The starting design was a 78-residue helical minibinder against a winged helix-turn helix domain-containing protein from Cyanophyceae.

Target sequence: MAGVYKIEISESEAKLKELLRKEKTGSGKERIQVLYLLKTKKAKTVTEAAEMLGRNRVTVQDWLGKYRQGGLEKLLSKKVSTGRPRKVPQWAEKALEKR

Starting design: SRRANLEYLKEILEVFHEMKDQMSDKQFAQMKEFMKANKEMFGLLGYDFDEDDEPFKRSDLPGMFEFMLKSVDEKLAQ

All structures and binding changes described here were computed from models of the complex, and none was measured.

The binder's first two helices cradled an extended target loop, Thr82 to Pro89, and the helix after it. Binder Tyr8, Leu9, Ile12, Phe34, Asn38 and Met41 surrounded target Pro85, while binder Asn5 and Asn38 hydrogen-bonded to the loop's backbone. Binder Phe16, Met19, Met23, Gln27 and Gln30 enclosed target Trp91, and binder Glu14 and Glu18 formed salt bridges with target Arg99.

## Met41Phe

With Met41Phe, binding was expected to stay level with the starting design. In helix 2, methionine had touched target Pro85, and the ring also reached Thr82 and Gly83. However, the pose shifted and binder Asn5 lost its hydrogen bond to the target backbone, which may have offset the added contact. Met41 stayed.

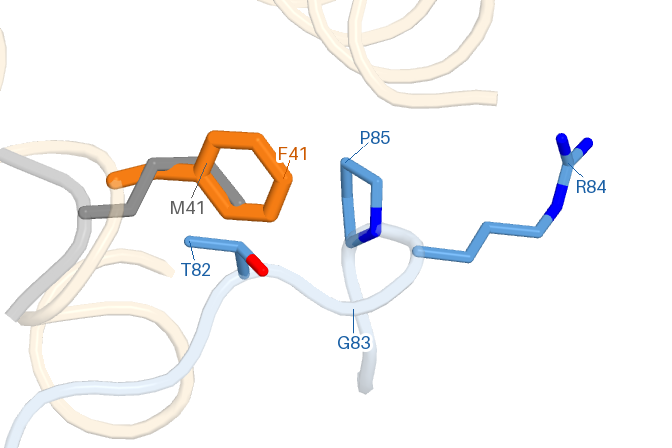
Met41Phe near target Thr82 to Pro85, with the old binder laid onto the new pose, the old side chain gray, the new one orange and target residues blue. Here and below, any dashes link polar atoms that lie close in one sampled model; some don't hold up in repeat predictions, and the text doesn't count them.

## Leu45Glu

Leu45Glu read as a probable gain in predicted affinity. This loop leucine had no stable partner, whereas glutamate formed a salt bridge with target Lys66 and a backbone hydrogen bond to target Gln69. Binder Gly43 also gained a hydrogen bond to that lysine. These polar links apparently outweighed the nearby negative charge of target Asp62, and the mutant became the best design so far.

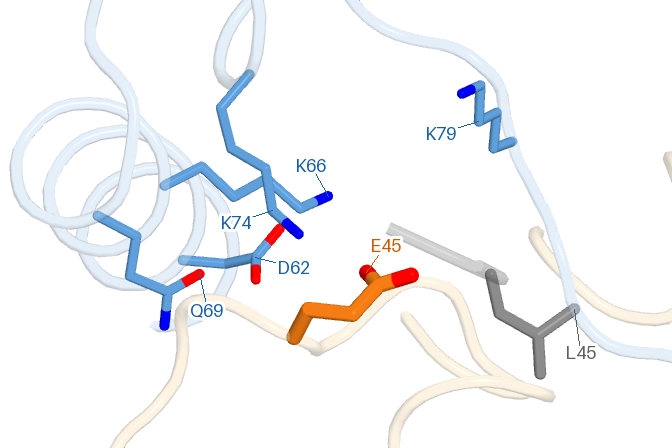
Leu45Glu near target Asp62, Lys66 and Gln69, with the old binder laid onto the new pose.

## Phe16Leu

The predicted effect of Phe16Leu was binding neither stronger nor weaker than that of the best design so far. The smaller helix 1 side chain kept target Trp91 but lost Pro89. Binder Ile12 picked up target Ala92 and Glu93, perhaps compensating. The mutation was not kept.

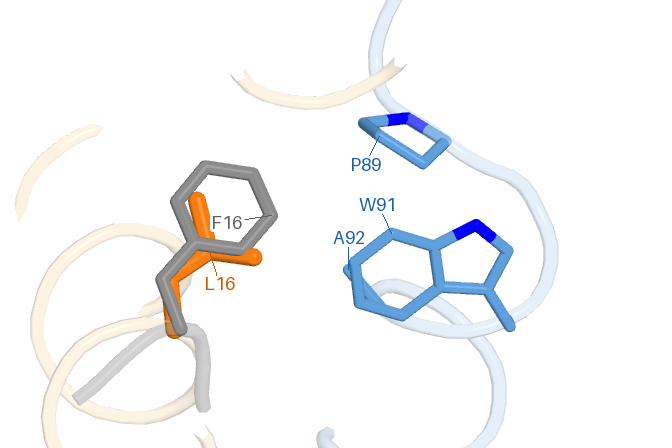
Phe16Leu beside target Pro89, Trp91 and Ala92.

## Met41Glu

With Met41Glu installed, the design was predicted to be an inferior binder. Methionine had lain along target Gly83, Arg84 and Pro85, while glutamate offered only a hydrogen bond to the Gly83 backbone. Since phenylalanine had been tolerated, this position seemed to prefer nonpolar bulk against the loop. Met41 was retained.

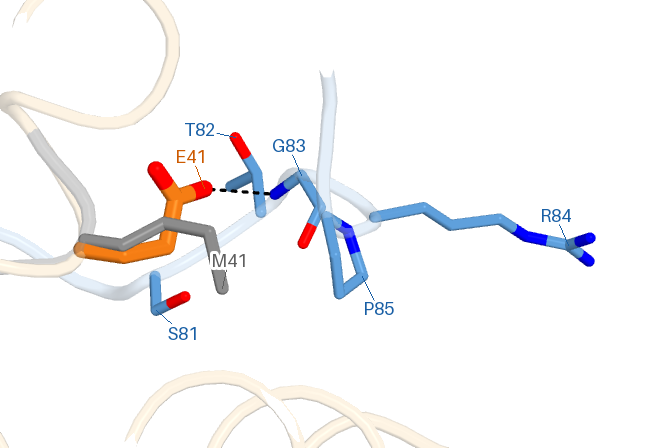
Met41Glu alongside target Ser81 to Pro85.

## Phe67Tyr

Once Phe67Tyr was introduced, binding was expected to increase relative to the best design so far. The helix 3 ring still rested on target Thr59, and its new hydroxyl allowed hydrogen bonds to target Asp62 and Trp63. Engaging these polar groups plausibly outweighed losses elsewhere, including the hydrogen bond from binder Glu66 to target Asn56. Tyr67 was carried forward with Glu45.

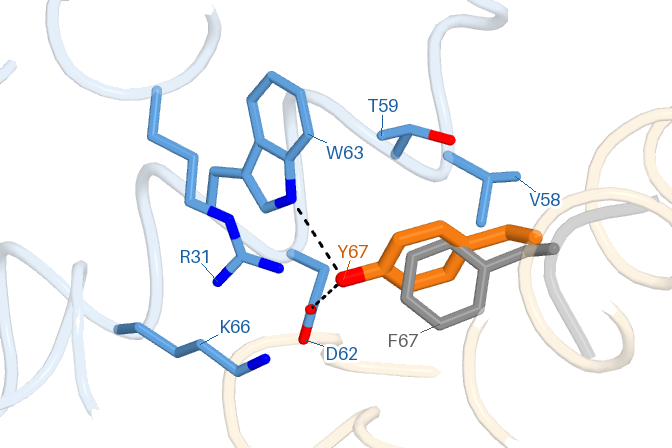
Phe67Tyr with target Thr59, Asp62 and Trp63.

## Pro62Asp/Tyr67Ile

The prediction for Pro62Asp/Tyr67Ile was a probable gain in affinity. Binder position 62, in helix 3, made no lasting target contact before or after. Isoleucine gave up the tyrosine's hydrogen bonds and settled against target Asn56 and Val58. Binder Leu44 regained contact with target Asp62, while binder Glu45 lost its salt bridge. A branched hydrophobic residue may suit Val58, but the credit could not be divided between the mutations. Both were kept.

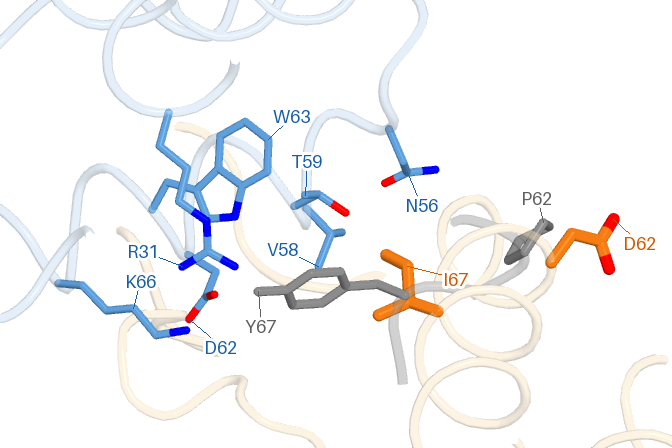
Pro62Asp/Tyr67Ile with target Asn56, Val58, Thr59, Asp62 and Trp63.

## Glu45Leu

The expected effect of Glu45Leu was much weaker binding. Glutamate had lain against target Lys66, with a backbone hydrogen bond to Gln69; the restored leucine merely grazed target Val80. Binder Leu44 and Tyr47 lost contacts too. Even without its salt bridge, Glu45 thus appeared to hold the binder's loop in place, and it stayed.

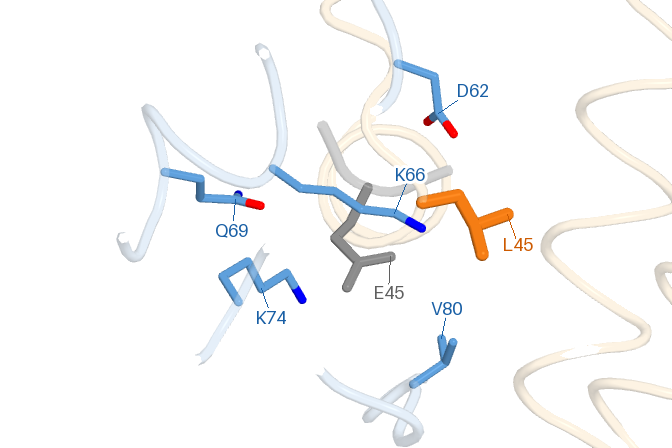
Glu45Leu with target Lys66, Gln69 and Val80.

## Asn5Glu

Carrying Asn5Glu, the design was modelled as a poorer binder. In helix 1, asparagine had hydrogen-bonded to the backbone of target Gly83 and touched Arg84. Glutamate only leaned on Gly83. Unlike an amide, a carboxylate cannot donate a hydrogen bond, which may explain the loss despite the nearby arginine. Asn5 was retained.

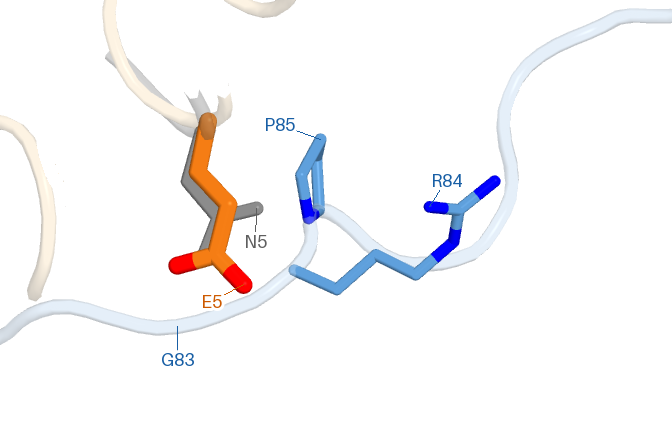
Asn5Glu beside target Gly83, Arg84 and Pro85.

## Ala37Tyr/Glu54Gln

For Ala37Tyr/Glu54Gln, binding was expected to match the best design so far. In helix 2, tyrosine lay against target Arg86 and Lys87, but the alanine's backbone hydrogen bond to Arg86 disappeared. In the binder's loop, glutamine kept a hydrogen bond to target Thr47, lost that to Gln61 and replaced the Arg57 salt bridge with a hydrogen bond. The mutations may have been individually neutral or may have cancelled out. Neither was kept.

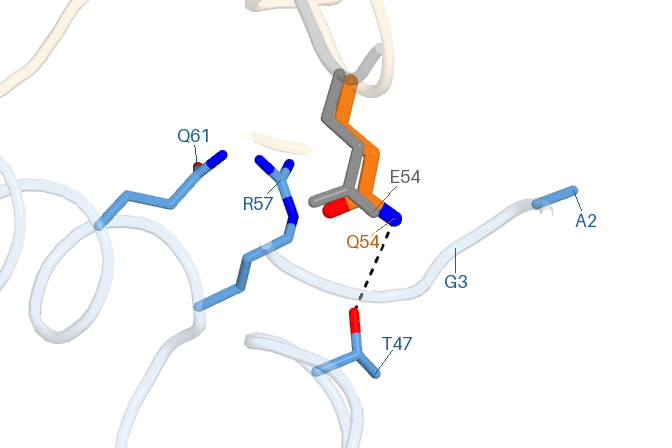
Glu54Gln with target Thr47, Arg57 and Gln61.

## Arg2Leu/Lys75Tyr

Arg2Leu/Lys75Tyr probably made no real difference to predicted affinity. Near the binder's ends, Arg2 had touched target Thr82 and Lys75 had touched target Val80. Neither replacement held a consistent contact, suggesting that these peripheral interactions contributed little. The pair was set aside.

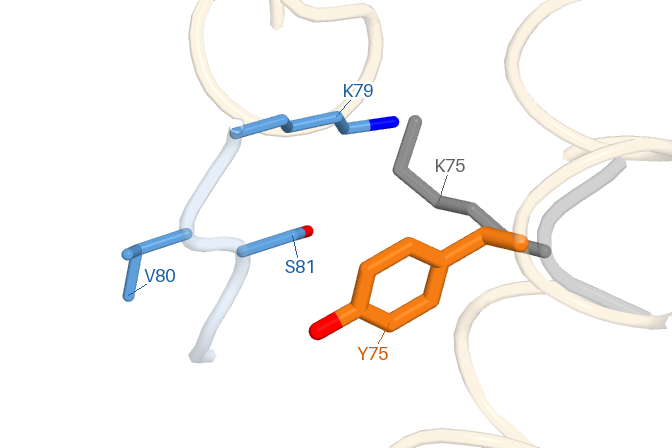
Lys75Tyr near target Lys79, Val80 and Ser81.

## Leu44His

The computed effect of Leu44His was far weaker binding. The loop leucine had rested against target Asp62, which histidine hardly reached. Binder Tyr8 also lost target Val88 and binder Ile67 lost target Asn56, although binder Glu45 gained a salt bridge with target Lys74. The flat, polar ring may have seated the loop less well. Leu44 stayed.

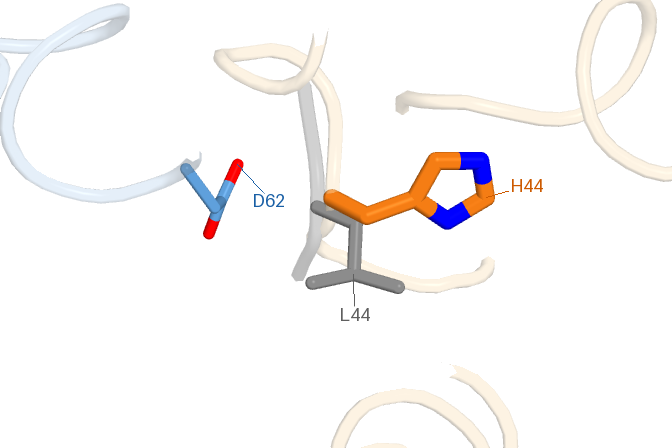
Leu44His next to target Asp62.

## Ile67Met

With Ile67Met in place, the design was predicted to be a greatly inferior binder. Methionine kept target Val58 but traded Asn56 for Thr59. Binder Glu45 came near the like charge of target Asp62, and binder Asn5 lost its hydrogen bond. As both side chains are hydrophobic, shape seemed to matter, with compact isoleucine perhaps positioning the binder better. Ile67 was retained.

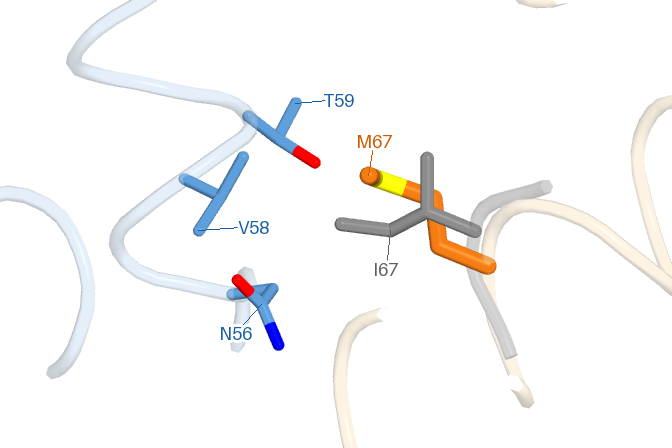
Ile67Met with target Asn56, Val58 and Thr59.

## Leu44Gly

Once Leu44Gly was made, binding was expected to fall sharply relative to the best design so far. Contact with target Asp62 nearly vanished, binder Asn5 lost its hydrogen bond and binder Ile67 left target Asn56. Glycine removes bulk and adds flexibility. Together with the histidine result, this suggested that leucine braced the loop, and the mutation was dropped.

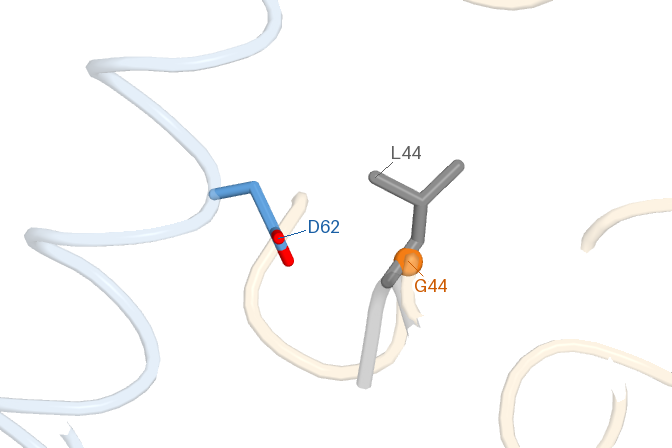
Leu44Gly next to target Asp62.

## Gln27Met

Gln27Met read as probably no real change in predicted affinity. Both helix 2 side chains lay against target Trp91, and no other contacts changed. Covering the indole ring seemed to matter more here than polarity. Gln27 stayed.

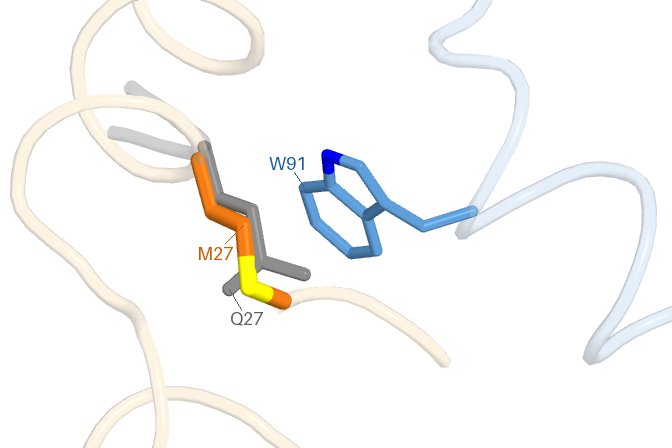
Gln27Met beside target Trp91.

## Tyr8Arg

Tyr8Arg was predicted to make binding neither stronger nor weaker. In helix 1, tyrosine had touched target Arg84, Pro85, Val88 and Leu96 and hydrogen-bonded to Glu93. Of that packing, arginine kept only Pro85, but a salt bridge with Glu93 may have made up the difference. The mutation was not kept.

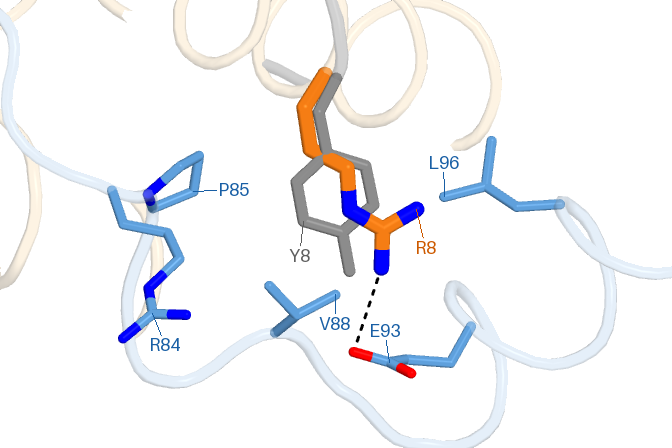
Tyr8Arg among target Arg84, Pro85, Val88, Glu93 and Leu96.

## Asn38Tyr

With Asn38Tyr installed, the design was predicted to be a far poorer binder. In helix 2, asparagine had touched target Pro85 and hydrogen-bonded to the backbone of Arg86. The mutant could not be placed reliably on the target, so no new contacts explained the result. The large ring may simply not have fitted. Asn38 stayed.

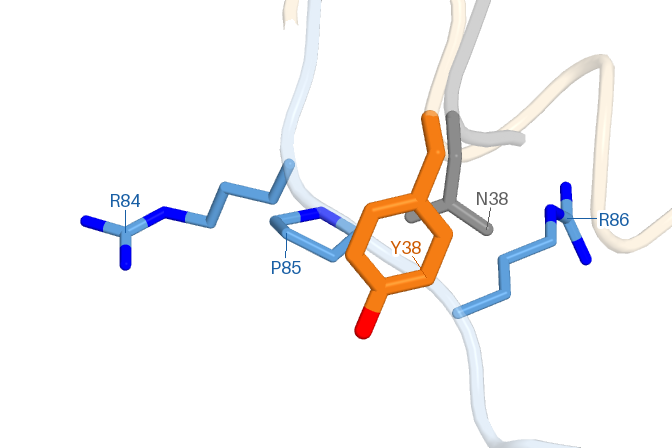
Asn38Tyr with target Arg84, Pro85 and Arg86.

## Gln30Met

With Gln30Met, binding was expected to stay level with the best design so far. In helix 2, methionine kept contact with target Pro89 and replaced the hydrogen bond to Trp91 with nonpolar contact, apparently an even trade. Gln30 was retained.

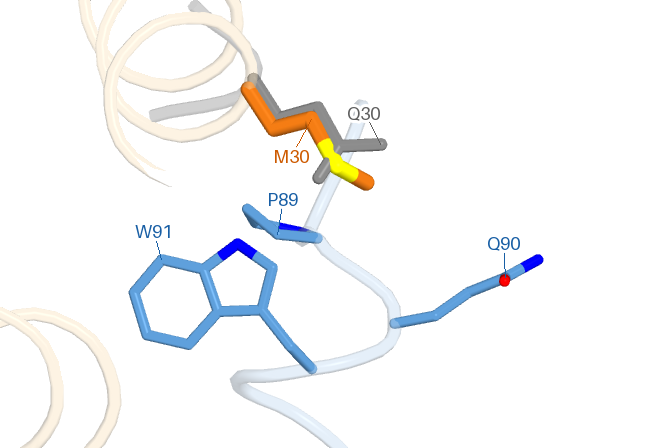
Gln30Met beside target Pro89, Gln90 and Trp91.

## The final design

The best design overall came from the Pro62Asp/Tyr67Ile mutant and differed from the start by Leu45Glu/Pro62Asp/Phe67Ile. It was predicted to bind far better than the starting design, with a confidently modelled interface.

Final design: SRRANLEYLKEILEVFHEMKDQMSDKQFAQMKEFMKANKEMFGLEGYDFDEDDEPFKRSDLDGMFEIMLKSVDEKLAQ

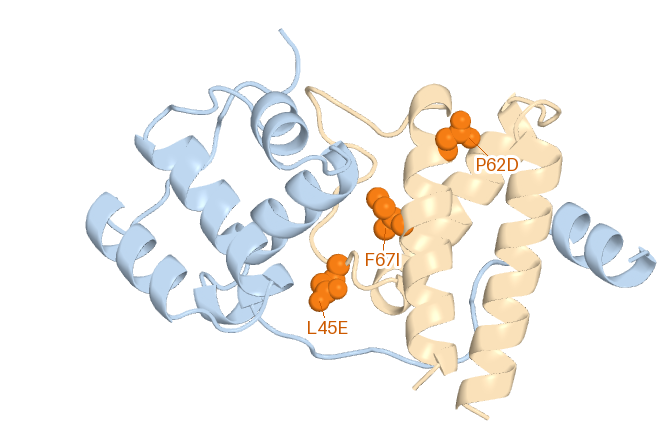
The final complex, with the target pale blue, the binder pale orange and the side chains of Leu45Glu/Pro62Asp/Phe67Ile as orange spheres.

## What the target wants

Along the target's Gly83 to Pro89 loop, the predictions favored small amides that hydrogen-bond to exposed backbone, at binder positions 5 and 38, and nonpolar bulk at 41. Around target Trp91, binder positions 16, 27 and 30 accepted substitutes that still covered the ring, and nearby position 8 took tyrosine or arginine. Binder Ile12, Val15 and Phe34 and the salt bridges to target Arg99 also lined the interface, but went untested.

The predicted gains arose around the target's Asn56 to Gln69 stretch. It favored a binder with leucine at 44, glutamate at 45 and compact, branched isoleucine at 67; the contribution of binder Asp62 was never isolated. The predictions argued against glutamate at binder positions 5 or 41, and strongly against tyrosine at 38, histidine or glycine at 44, leucine at 45 and methionine at 67.